# Design review: a minibinder for a Streptosporangiales sporulation and spore germination protein

This site on the sporulation and spore germination protein from Streptosporangiales posed a problem of mixed chemistry. Acidic side chains lay beside hydrophobic ones and a strand with backbone groups open to hydrogen bonding, so a binder had to cover nonpolar surface without burying polar groups unpaired.

Target sequence: MRRLRPLLLLSLLLTGCGIQPNYATEVGPPPVIDFESKLEVVYLLRDGKLEPRKVSTSSDLIEDILDALFKAGEPPPPGMKSALTGFTLVESSLTVYNPRSRNDPEVPTGLRLHVSVRGERPLKRTALAQITCTAMLDQSIWGVEITHIGTKGRRSQGEYVCSEFRDLAARGTRLPP

Starting 70-residue minibinder: SEEEERREAAEKAREIFRLFVEESEREGRIFSQRTFKRRNPDVFDELKDEDLQKYVYMIALRYLVRRIRQ

All structures and binding effects described here were computed rather than measured. Each mutant was made from the incumbent, the best design up to that point, and compared with it.

## Arg29Glu

With Arg29Glu in the binder, the complex was predicted to form about as readily. The loop arginine had hydrogen-bonded to target Ser93 and rested against Thr95, whereas glutamate formed a salt bridge with target Arg100 in a different pose. The new pairing may have offset the lost contacts, but the starting design remained the incumbent.

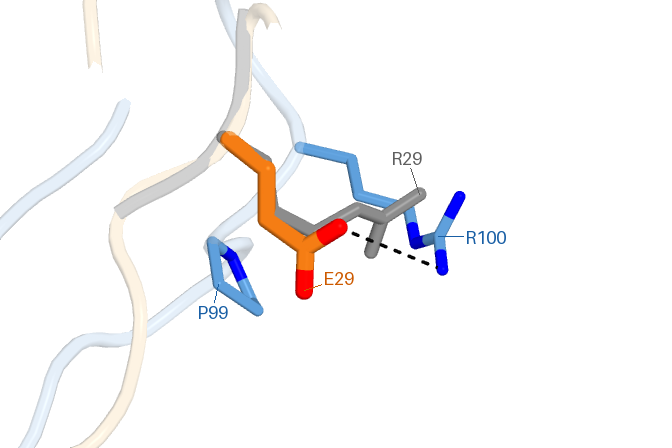
Arg29Glu beside target Pro99 and Arg100, with the old side chain gray, the new one orange and target residues blue. The close-ups each come from a single predicted structure, whose polar contacts are dashed; some don't hold up in repeat predictions, and the text doesn't count them.

## Arg38Tyr

For Arg38Tyr, the model expected binding to fall sharply. Arginine in binder helix 2 had formed a salt bridge with target Glu91, and the mutant could not be placed reliably. A neutral aromatic ring was probably a poor replacement for that positive charge.

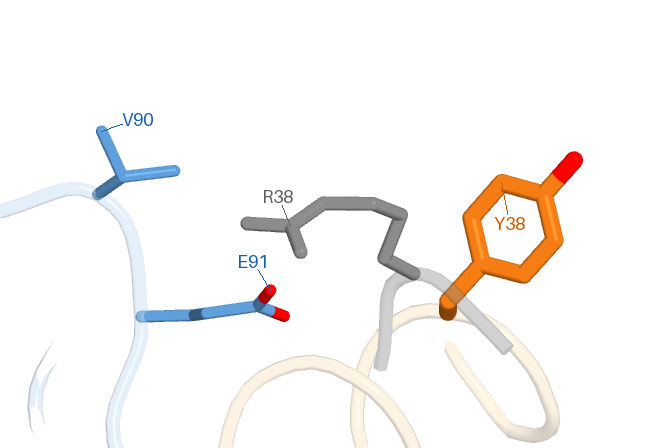
Arg38Tyr with target Val90 and Glu91.

## Ile68Gln

The predicted binding verdict on Ile68Gln was a worsening. Isoleucine in binder helix 4 had packed against target Val96, while glutamine left the pose uncertain. Its polar amide likely suited this hydrophobic spot less well.

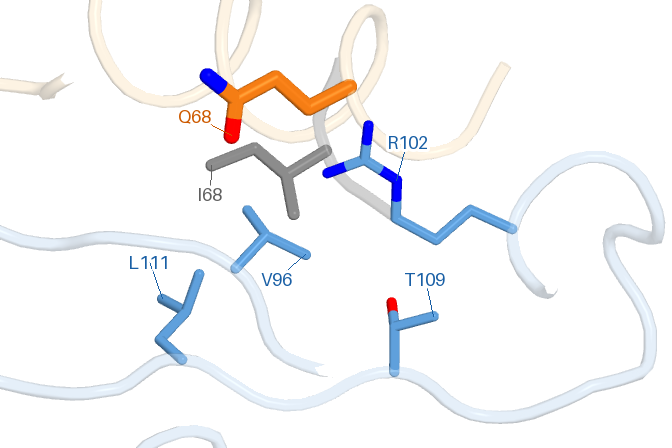
Ile68Gln with target Val96, Arg102, Thr109 and Leu111.

## Ser32Gln

When the binder carried Ser32Gln, the complex was expected to form far less readily. The loop serine had paired backbone to backbone with target Ser92, and also hydrogen-bonded to that backbone and to target Glu63. No dependable pose emerged with glutamine, whose longer side chain may have crowded this close approach.

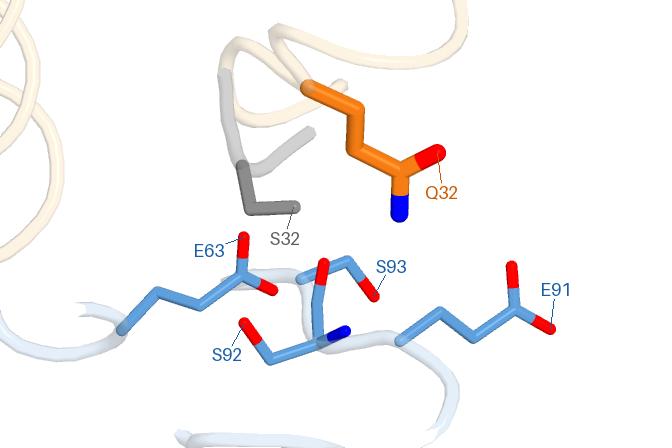
Ser32Gln with target Glu63, Glu91, Ser92 and Ser93.

## Ile30Asp

For Ile30Asp, predicted binding dropped steeply. This binder loop residue had made a backbone hydrogen bond with target Leu94, and the mutant had no well-defined placement. Aspartate retains the same backbone groups, so the side chain presumably mattered, perhaps by positioning the loop.

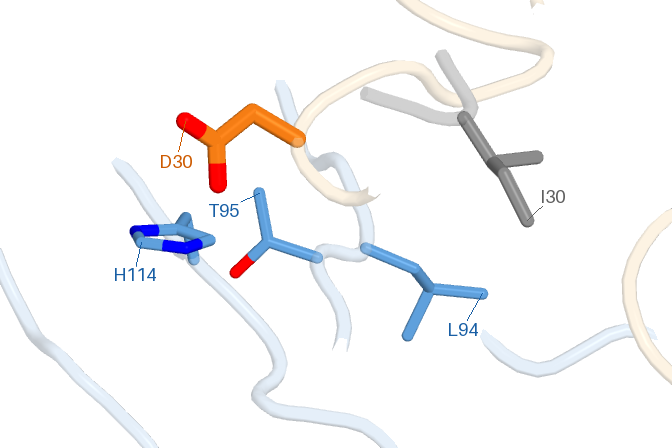
Ile30Asp with target Leu94, Thr95 and His114.

## Met58Gln

The verdict on Met58Gln was weaker modelled binding. Methionine in binder helix 4 had lain against target Phe35 and Leu61, but the mutant's contacts could not be assigned with confidence. Glutamine has a similar reach, which suggested that polarity was the problem.

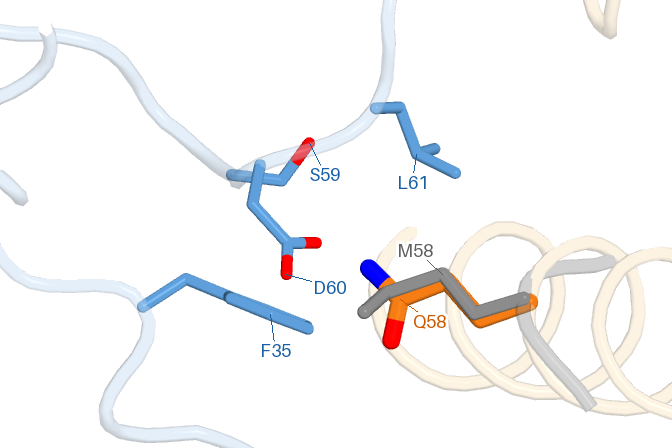
Met58Gln with target Phe35, Ser59, Asp60 and Leu61.

## Ile30Met

With Ile30Met, the complex was predicted to form much less readily. The binder loop's backbone bond to target Leu94 could no longer be assessed because the pose was unreliable. Since both a charged and a flexible nonpolar replacement fared badly, isoleucine's branched shape may have been what the loop needed.

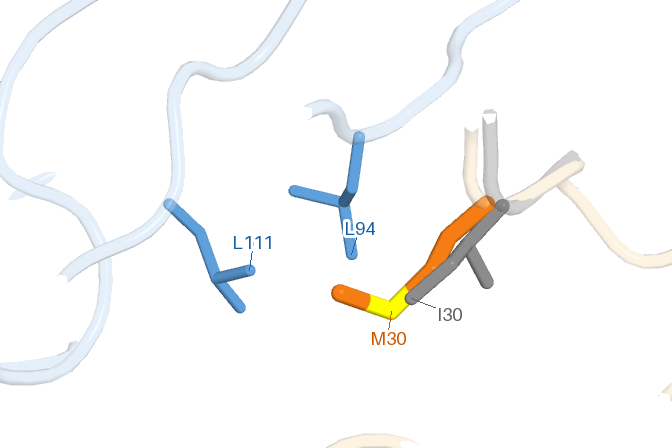
Ile30Met with target Leu94 and Leu111.

## Val56Phe

For Val56Phe, the model expected binding to fall. Valine in binder helix 4 had no consistent target contact, and phenylalanine gave no trustworthy pose. The contacts did not explain the loss, although the larger ring might have disturbed the binder's own packing.

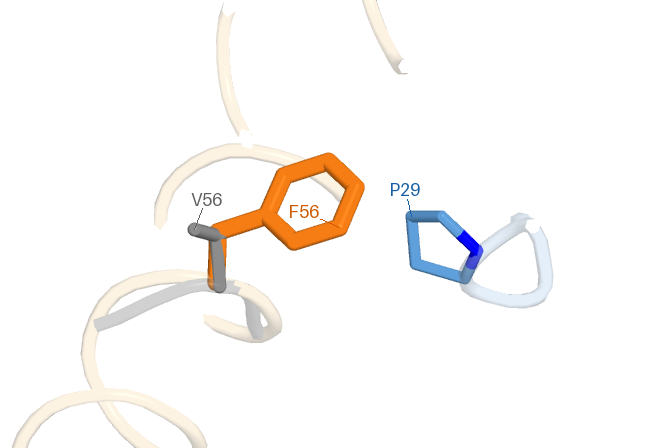
Val56Phe with target Pro29.

## Ile59Arg

The computed binding verdict on Ile59Arg was an improvement. Isoleucine in binder helix 4 had lacked a steady target partner, whereas arginine hydrogen-bonded to the backbone of target Glu26. Its length and hydrogen-bond donors probably brought that acidic region within reach. Elsewhere, binder Gln33 gained a backbone hydrogen bond to target Glu63, while binder Ser32 lost its bond to that residue. This mutant became the incumbent.

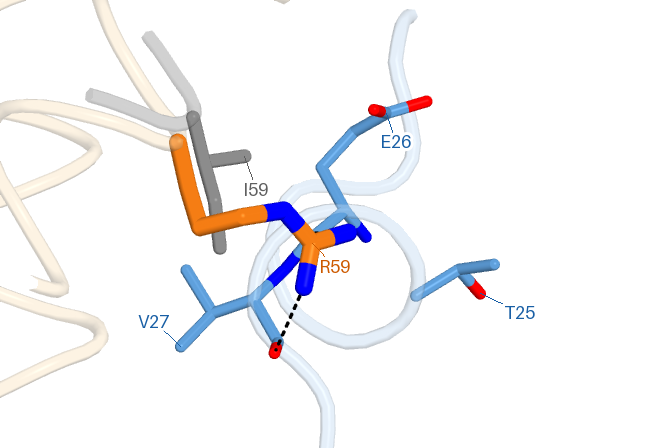
Ile59Arg with target Thr25, Glu26 and Val27.

## Arg69Leu

When Arg69Leu was added to the Ile59Arg incumbent, the complex was expected to form far less readily. Arginine near the end of binder helix 4 had only grazed target Thr109 and Ser140, and the leucine mutant could not be positioned with confidence. Such faint contacts did not account for so large a loss.

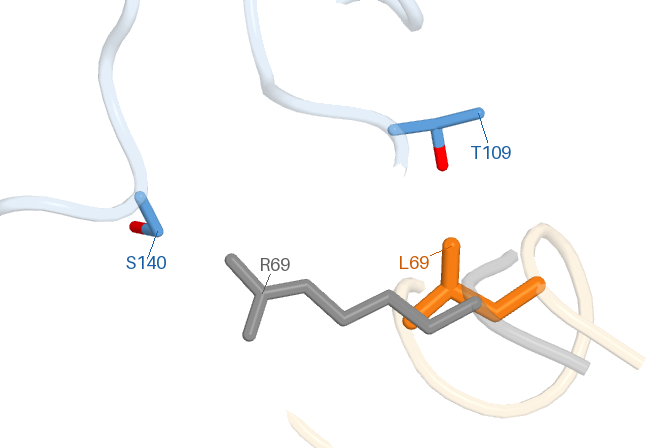
Arg69Leu with target Thr109 and Ser140.

## Tyr57Arg

For Tyr57Arg, modelled binding fell heavily. Tyrosine in binder helix 4 had leaned on target Leu61, and arginine left the arrangement unresolved. Despite the acidic residues nearby, a positive charge apparently could not replace the ring's packing.

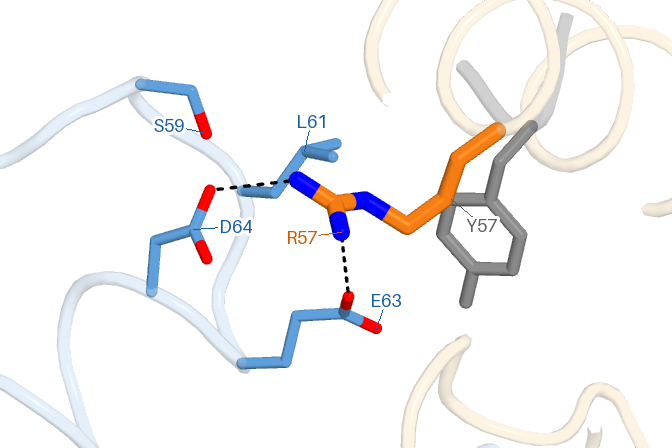
Tyr57Arg with target Ser59, Leu61, Glu63 and Asp64.

## Arg69Glu

The verdict on Arg69Glu was much weaker predicted binding. The binder arginine's light touch on target Thr109 and Ser140 gave way to an uncertain pose. As with leucine, the contacts offered no clear explanation.

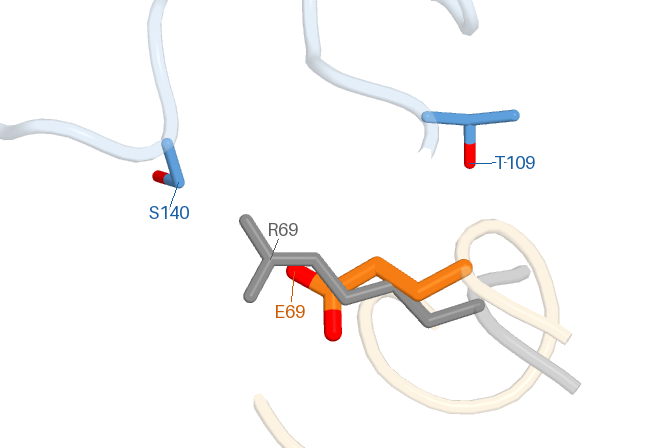
Arg69Glu with target Thr109 and Ser140.

## Arg6Trp

With Arg6Trp, the complex was predicted to form far less readily. Arginine in binder helix 1 had hydrogen-bonded to the backbone of target Pro30, and no reliable placement was found for the mutant. Losing that bond or fitting a bulky ring beside the target loop could have been responsible.

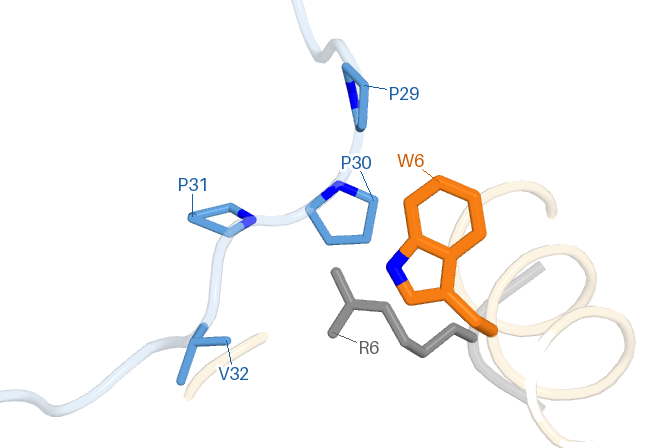
Arg6Trp with target Pro29, Pro30, Pro31 and Val32.

## Leu61His

For Leu61His in binder helix 4, the model expected binding to rise. The binder's leucine had only brushed target Leu61 and Leu94, whereas histidine packed against target Leu61. Binder Tyr57 gained packing and a hydrogen bond with target Glu63, and binder Met58 reached target Ser59.

In exchange, contacts were lost between binder Arg14 and target Val27, the binder Arg34 backbone and target Glu63, and binder Lys54 and target Leu61. A flat, partly polar ring may have suited this boundary between hydrophobic and acidic surface. The substitution joined Ile59Arg in the incumbent.

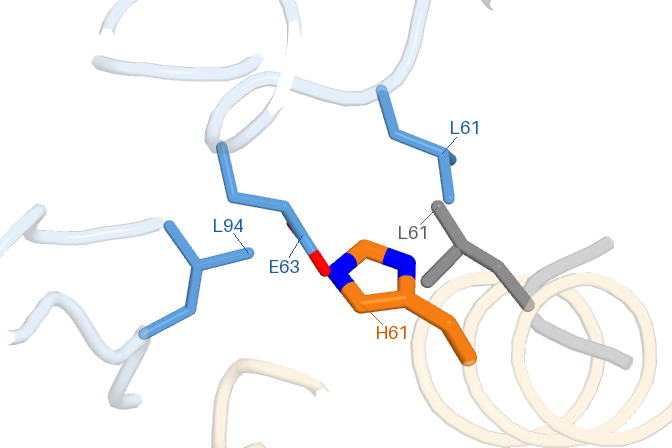
Binder Leu61His with target Leu61, Glu63 and Leu94.

## Glu3Trp

The verdict on Glu3Trp was roughly steady predicted binding. Neither side chain made lasting target contact from this position in binder helix 1, which fitted the outcome, although the pose shifted. The substitution was not kept.

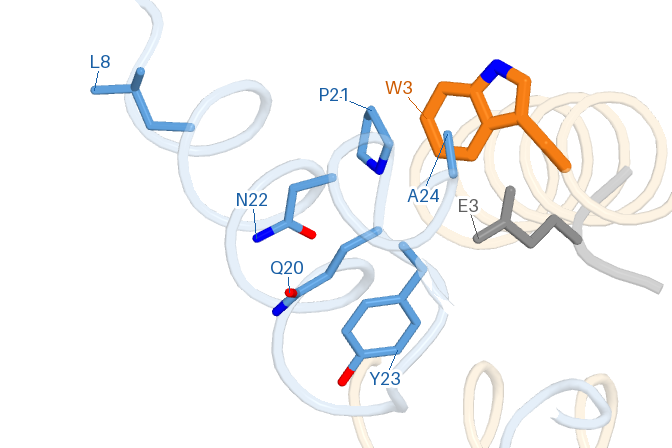
Glu3Trp with target Leu8, Gln20, Pro21, Asn22, Tyr23 and Ala24.

## Arg69Leu with Ile59Arg and Leu61His

When this incumbent took on Arg69Leu, the complex was predicted to form far more readily. Binder Arg69 had by then settled against target Ser140, and leucine covered both Ser140 and Gly110. Binder Arg59 also gained packing against target Val27, while binder Ser32 lost its side-chain bond to the target Ser92 backbone.

The same substitution had fared far worse earlier, and the two backgrounds differed only by Leu61His. Histidine may have seated helix 4 so that a compact nonpolar side chain could fit against the target loops. This mutant became the incumbent.

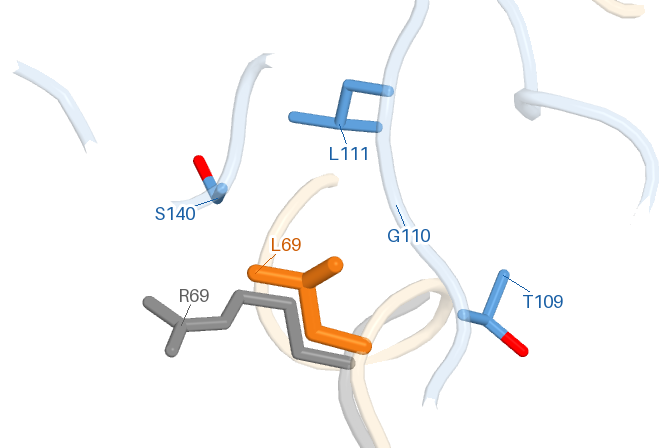
Arg69Leu with target Thr109, Gly110, Leu111 and Ser140.

## Arg62Asn

For Arg62Asn, the model expected binding to hold about level. Arginine in binder helix 4 had formed a salt bridge with target Asp60, while asparagine merely skimmed target Leu61. The bridge apparently added little, as is common when water competes for charged groups. The incumbent was retained.

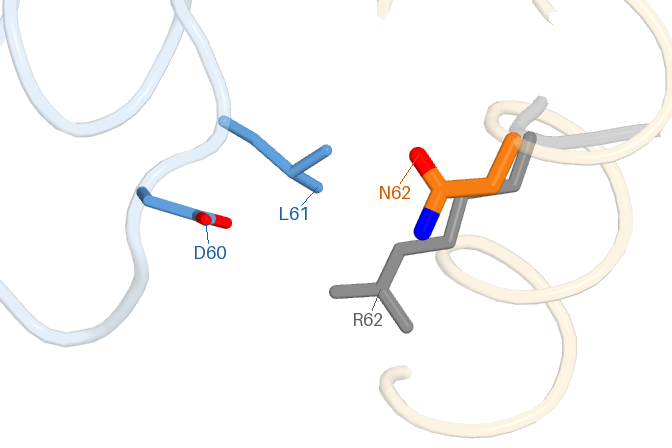
Arg62Asn with target Asp60 and Leu61.

## The resulting design and what the predictions favored

The best design combined Ile59Arg, Leu61His and Arg69Leu. Its predicted binding was far better than the starting design's, and its interface was modelled with confidence.

Final sequence: SEEEERREAAEKAREIFRLFVEESEREGRIFSQRTFKRRNPDVFDELKDEDLQKYVYMRAHRYLVRRILQ

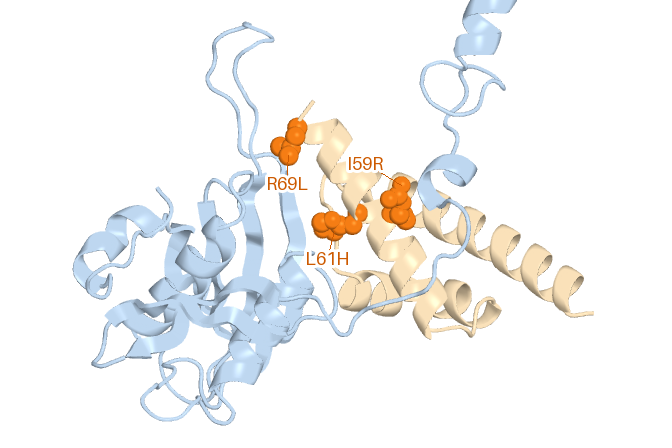
The final complex, with the target pale blue, the binder pale orange and the side chains that differ from the start as orange spheres.

The predictions favored a binder loop paired with the backbone of target Ser92 and Leu94, with branched Ile30 and small Ser32 on the binder side. They also favored arginine at binder position 38, opposite target Glu91, and at position 6.

Along binder helix 4, they favored aromatic Tyr57, nonpolar Met58 and the His61 ring around target Leu61, with hydrophobic Ile68 against target Val96 and Leu111. Binder position 59 benefited from a long hydrogen-bond donor reaching target Glu26. Leucine at binder position 69 helped only once His61 was present, so a substitution rejected in one background can merit retesting in another.

Binder positions 3, 29 and 62 tolerated the replacements tried. The predictions argued against enlarging binder Ser32 or Val56, replacing Ile30, exchanging Arg6 or Arg38 for aromatics, and putting charged or amide side chains at packing positions 57, 58 and 68.